Designing a nanobody against a CdiI immunity protein

An isoleucine in a loop near the target's N terminus offers a hydrophobic knob, and the starting nanobody gathers aromatic side chains around it. The target is a CdiI immunity protein domain-containing protein from Gammaproteobacteria. Nothing here was measured: the structures and all effects on binding are a model's predictions.

Target sequence: MFIDPGTQQPYIPTPSYFLGCFDIYDREETLGEELEKFNPNDPSDREELILKYCLVRNRTYRHRFLLYKCLEKALEDKNYDFQSLFKYDPEAYSSFPCGWDEMENTRAFFEDIYRLATIEWKEDLQKASLEDPASW

Starting nanobody: QWQLVESGGGLVQAGGSLRLSCTASGFTVRNHNVGWYRQTAGNEREWVAFISLADLIYYADSVKGRFTISRDNAKNTVYLQMNSLKPEDTAVYYCATLEGYRRGGPGYWGQGTPVTVSS

Folding the sequences together gives this model.
Amino acid sequence: MFIDPGTQQPYIPTPSYFLGCFDIYDREETLGEELEKFNPNDPSDREELILKYCLVRNRTYRHRFLLYKCLEKALEDKNYDFQSLFKYDPEAYSSFPCGWDEMENTRAFFEDIYRLATIEWKEDLQKASLEDPASW
Amino acid sequence: QWQLVESGGGLVQAGGSLRLSCTASGFTVRNHNVGWYRQTAGNEREWVAFISLADLIYYADSVKGRFTISRDNAKNTVYLQMNSLKPEDTAVYYCATLEGYRRGGPGYWGQGTPVTVSS
């Protein structure tokens, strides 16, 4: 069984799992100041954010595949609420850079993640696609 | 308003079978990760089975080979087929969506359906 080591439960990602790299909680003076330089509404800045921070996180090819497939499925649903993934939740110990909860088109941000992951993770996704996730 | 309703619980003798249903309203179950949990008195809820929005299925070791989770998108319903039931399967069974952020847990819960397995 493919287990999330932090929870002892199966690894069942949501599209929000792509956003962990942008969590500035307790990192406002470091990561927060660094991310402040980017405008997530600008397509060039989105691409740089995604390539520099999001897709390079250390993940196994199997974790990448499961995360990629959950995003693929969410994007197929026109009614999936990507904006809610940036909303501040006082019950969570996480936060995003100022203004990201008011991003103009969060679906486009996730479309860019999907497009770039298709390219950047190509070898890993191909390797995983030859396997049966149920055996993991 | 998003709602999950469990049904199909009851009293059954050891070795018997039950099928639990979890019907969603206000949202489309196919687009969410959905799981079954169970709880005995005085204990925490424990996960039993999950079905992901990408159609991956997981079972807890204690039920593997005996329980089957499935989804009927036309009825907006997730099922838990429970076979070869044991007295230790006695619990209140809940379905839940698995919502949220990378570290999120269950988002919406049903009210639960009690299952009693007599020896």

Numbering runs sequentially along each chain, without an antibody scheme; the isoleucine is target I12. Mutations are always in the nanobody, and each round starts from the parent sequence, the best design so far.

1. What does Y58K+R103Y do? In CDR2, Y58 rests against target P10 and I12 and hydrogen-bonds to the Y11 backbone, while R103 in CDR3 has no steady partner. The pair is predicted to weaken binding and is dropped. No reliable bound structure emerges. Lysine may be a poor substitute for a ring on this nonpolar patch, but either mutation could be responsible.

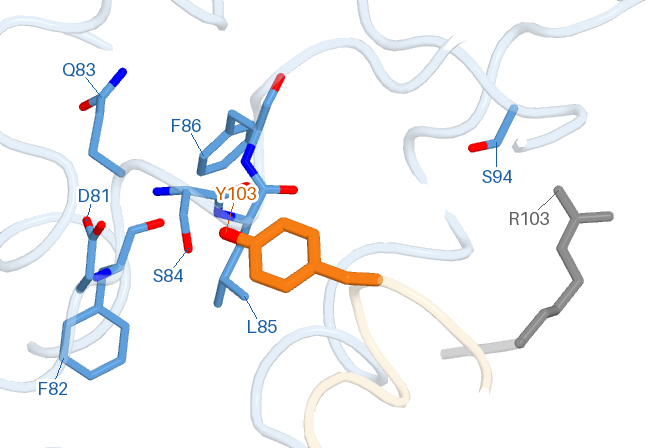
R103Y laid onto the parent's pose near target F82, L85 and S94, with the old side chain gray, the new one orange and target residues blue. Throughout, dashed lines are the polar contacts of just the one model drawn; only those that persist from model to model count as bonds in the text.

2. How does R102N fare, given that this CDR3 arginine only grazes target S16? Binding is predicted to weaken, so the parent sequence stays. The variant cannot be placed with confidence, and so faint an original contact does not explain the loss.

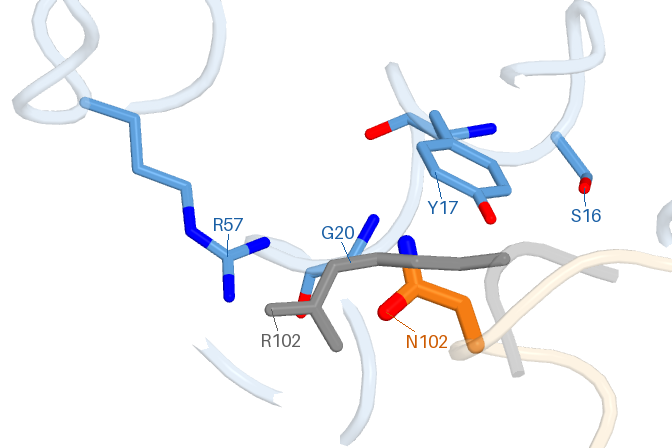
R102N with target S16, Y17, G20 and R57.

3. What follows from Y101N, where the CDR3 tyrosine lies against target S16 and hydrogen-bonds to it through its own backbone? Predicted binding is about unchanged, and Y101 is retained. The asparagine merely brushes target Y17, which suggests that the S16 contacts contribute little.

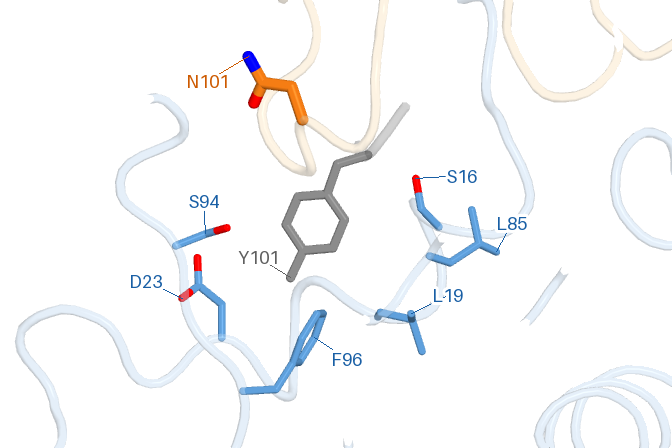
Y101N with target S16, L19, D23 and F96.

4. What about N33A+R103P? N33 in CDR1 touches target I12 and hydrogen-bonds to the P13 backbone; R103 makes no lasting contact. Together the mutations are predicted to weaken binding, and neither is kept. The bound arrangement is uncertain. Alanine cannot make a side-chain hydrogen bond and proline restricts the loop, so either might contribute.

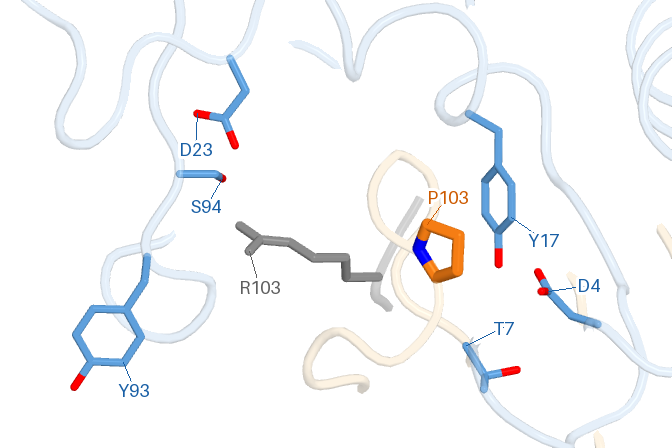
R103P with target Y17, D23, Y93 and S94.

5. How does N33D+R102Y compare, replacing the asparagine at target I12 and P13 and the arginine that skims target S16? It is predicted to weaken binding and is set aside, with no dependable pose to inspect. Aspartate has asparagine's shape but cannot donate a hydrogen bond to a backbone carbonyl. That may matter, although changing R102 alone was also unfavorable.

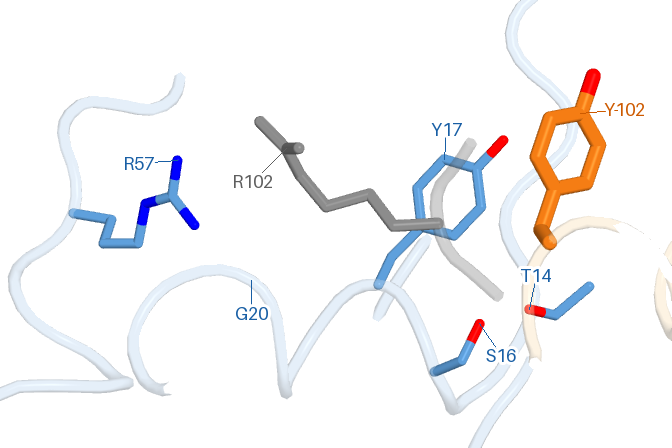
R102Y laid onto the parent's pose near target S16, Y17 and R57.

6. What happens with N33S+R103P, which puts a small hydroxyl side chain at the contact with target I12 and P13 and again replaces the unengaged arginine? Binding is predicted to weaken, leaving the parent sequence in place. The model finds no convincing pose. Serine may be too short to reach the target backbone, but the proline shared with round 4 could also explain both results.

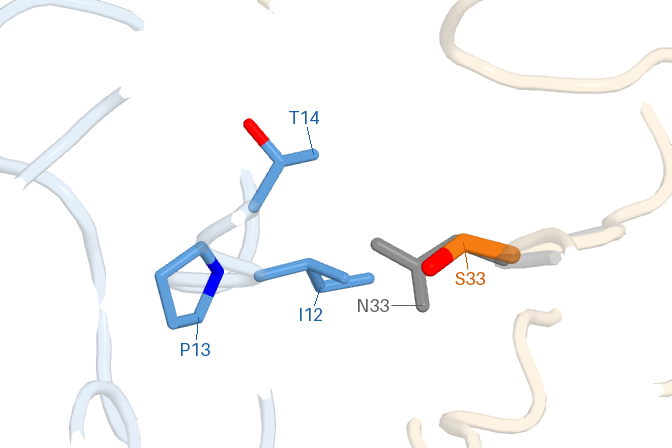
N33S laid onto the parent's pose beside target I12, P13 and T14.

7. What comes of R30S+Y59L? R30 in CDR1 sits close to target K73, and Y59 in CDR2 lightly touches target M1. The pair is predicted to strengthen binding greatly, and the variant becomes the parent sequence. S30 has no steady contact, and L59 still only grazes M1. Relief of repulsion between the positive arginine and lysine is the likeliest reason, though neither mutation is tested alone.

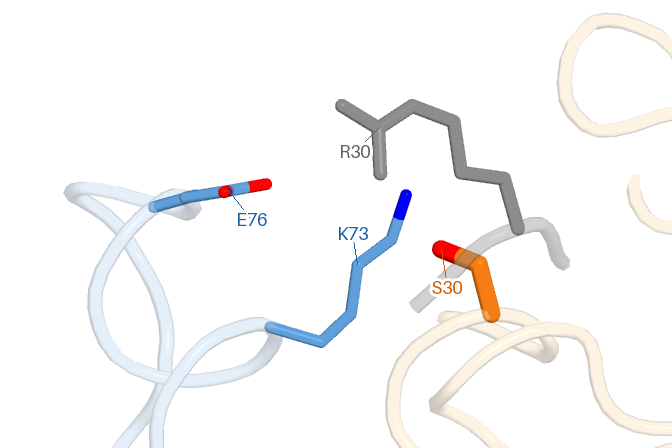
R30S with target K73 and E76.

8. What is the effect of H32Y+Y58F+E99G? H32 in CDR1 has no regular partner, Y58 now leans on target M1 and I12, and E99 in CDR3 just reaches target Y17. The combination is predicted to weaken binding sharply and is discarded. Without a trustworthy pose, the contacts cannot show which mutation is responsible.

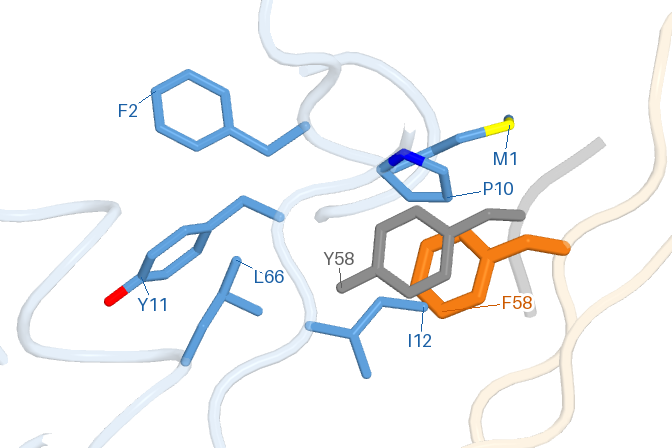
Y58F with target M1, P10, Y11 and I12.

9. And N31S+Y58F+G104N? N31 in CDR1 lies against target Y80, Y58 covers target M1 and I12, and G104 in CDR3 has no stable contact. This set is predicted to strengthen binding, and all three mutations carry forward. S31 keeps the Y80 contact and adds a hydrogen bond to target D77, F58 preserves the ring's packing, and N104 brushes target T7. The new hydrogen bond plausibly helps, but its share is unknown. The hydroxyl at position 58 appears dispensable.

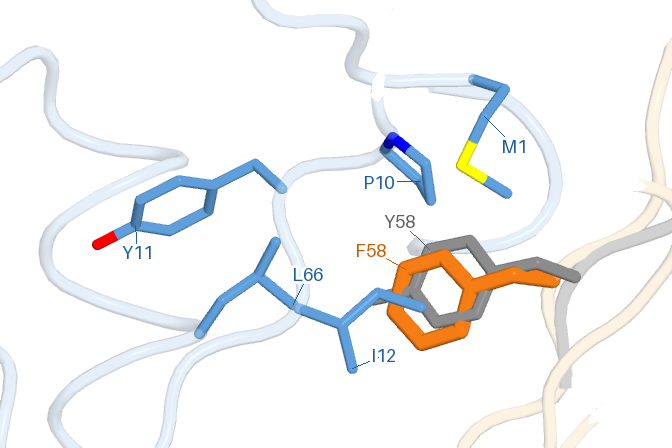
Y58F with target M1, P10, I12 and L66.

10. How does L53Y+L98D turn out, when L53 in CDR2 nestles against target T14, C70 and K73, and L98 in CDR3 against target I12? Binding is predicted to weaken greatly, so both leucines stay. No credible complex is obtained. Tyrosine may crowd the target helix, and aspartate would bring a charge against the hydrophobic I12; either could be costly.

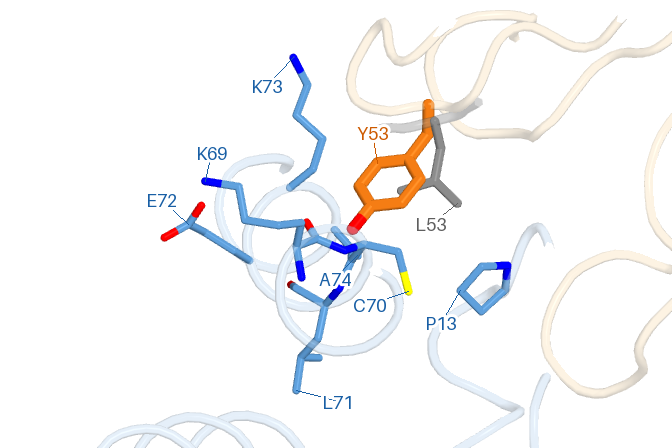
L53Y laid onto the parent's pose near target K69, C70, K73 and A74.

11. What does F58Y+R102G bring? F58 touches target M1 and I12, while R102 now hydrogen-bonds to the backbone of target L85 and K87 and lies along A92, S94 and F96. Predicted binding holds roughly level, and the parent sequence stands. Y58 adds contact with target P10 and a hydrogen bond to the Y11 backbone. G102 forms a backbone-to-backbone hydrogen bond with target Y93, and nanobody Y101 settles against target S94. These gains may offset the arginine's lost contacts.

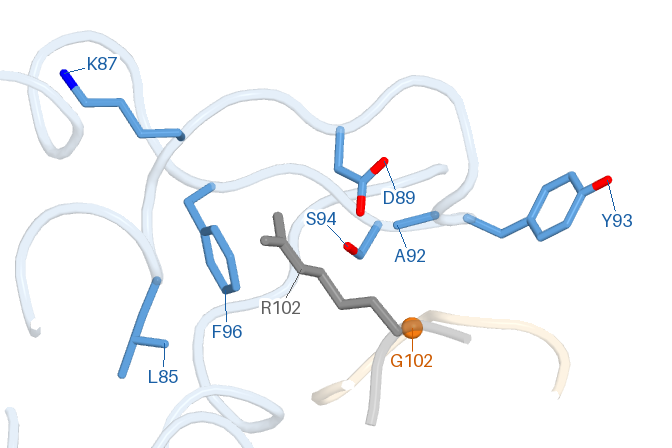
R102G with target L85, K87, Y93, S94 and F96.

12. Where does N33A+V34I lead? N33 rests on target I12 and hydrogen-bonds to the backbone of I12 and P13, while its CDR1 neighbor V34 has no steady target contact. The mutations are predicted to weaken binding severely and are dropped. No reliable pose results. Losing the hydrogen bonds is a likely cause, consistent with the earlier N33 replacements, though the bulkier I34 could disturb the nanobody itself.

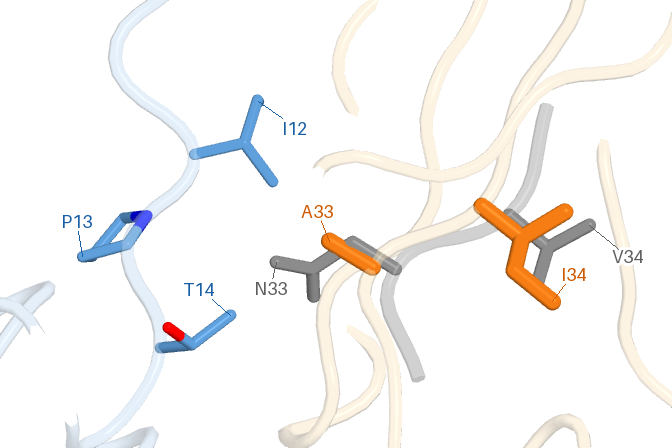
N33A+V34I with target I12, P13 and T14.

13. What of N33D+F58Y+R103P? N33 holds the target backbone at I12 and P13, F58 meets target M1 and I12, and R103 now forms a salt bridge with target D89. Binding is predicted to weaken greatly, and the parent sequence is kept. The variant's placement is uncertain. Loss of the hydrogen-bond donor or the salt bridge seems a likelier cause than F58Y, which appeared tolerable in round 11.

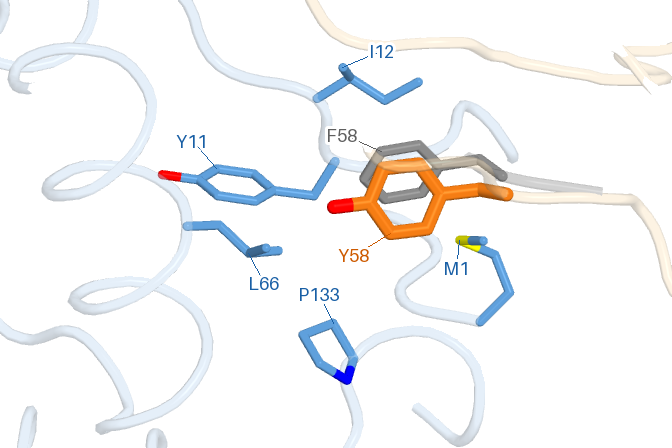
F58Y laid onto the parent's pose near target M1, Y11 and I12.

14. What does A54V do where the CDR2 alanine touches target K69 and C70? This single mutation is predicted to strengthen binding and joins the parent sequence. Valine meets the same residues, probably filling the space against the helix more fully. Elsewhere, nanobody S31, H32 and L56 gain packing against target D77, Y80 and L66, respectively, while nanobody Y37 loses target Q9 and L53 loses target T14. A small shift of the whole interface may therefore contribute.

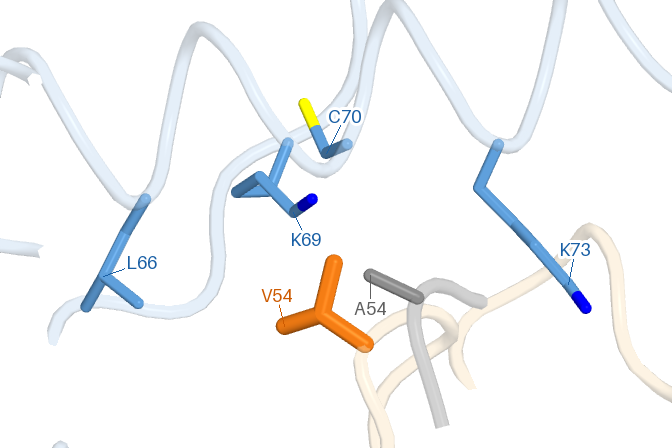
A54V with target L66, K69, C70 and K73.

15. How does H32Y+L53I+R103P fare, with H32 against target Y80, L53 against target C70 and K73, and R103 paired with target D89? The set is predicted to weaken binding and is not adopted. Y32 still meets Y80, and I53 keeps the leucine's partners and adds target A74, but P103 has no lasting contact. The lost salt bridge or a constrained CDR3 may be the cause, though the proline is not tested alone.

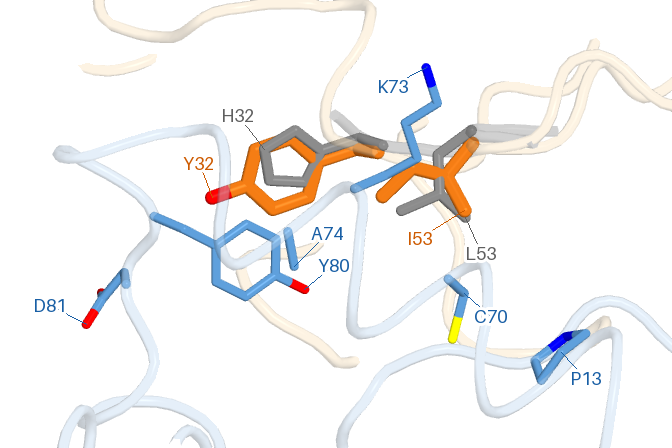
L53I+H32Y with target C70, K73, A74 and Y80.

The best design comes from round 14. It carries R30S+N31S+A54V+Y58F+Y59L+G104N, has a confidently modelled interface, and is predicted to bind far more strongly than the starting nanobody.

Final sequence: QWQLVESGGGLVQAGGSLRLSCTASGFTVSSHNVGWYRQTAGNEREWVAFISLVDLIFLADSVKGRFTISRDNAKNTVYLQMNSLKPEDTAVYYCATLEGYRRNGPGYWGQGTPVTVSS

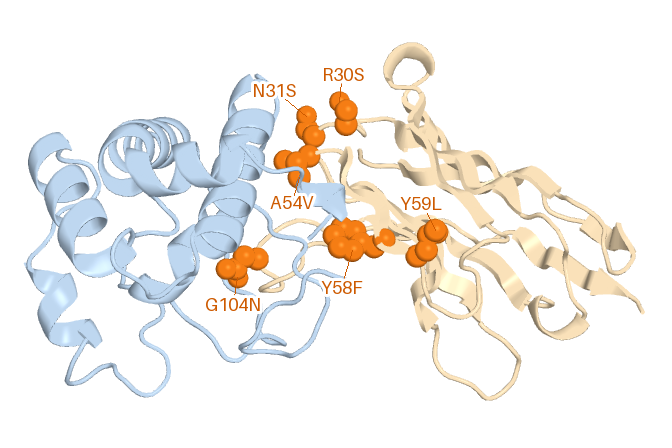
The whole final complex, with the target pale blue, the nanobody pale orange and side chains that differ from the start as orange spheres.

The predictions favor a hydrophobic cover over target M1, P10 and I12, supplied by nanobody W47, F50, L98 and either phenylalanine or tyrosine at 58. Beside it they favor N33, which hydrogen-bonds to the target backbone. Along the target helix bearing L66, K69, C70 and K73, they favor aliphatic side chains at 53, 54 and 56, with valine preferred to alanine at 54.

Around these patches, the favored design sets a small hydrogen-bonding serine at 31 against target D77, H32 against target Y80, and a seemingly replaceable Y101 against target Y17 and G20. Its R102 and R103 pair with target D23 and D89.

The predictions argue against asparagine at 102. On the less certain evidence of combined mutations, they also discourage a positive charge at 30 near target K73, charged residues at 58 or 98, a bulky ring at 53, proline at 103, and replacing N33.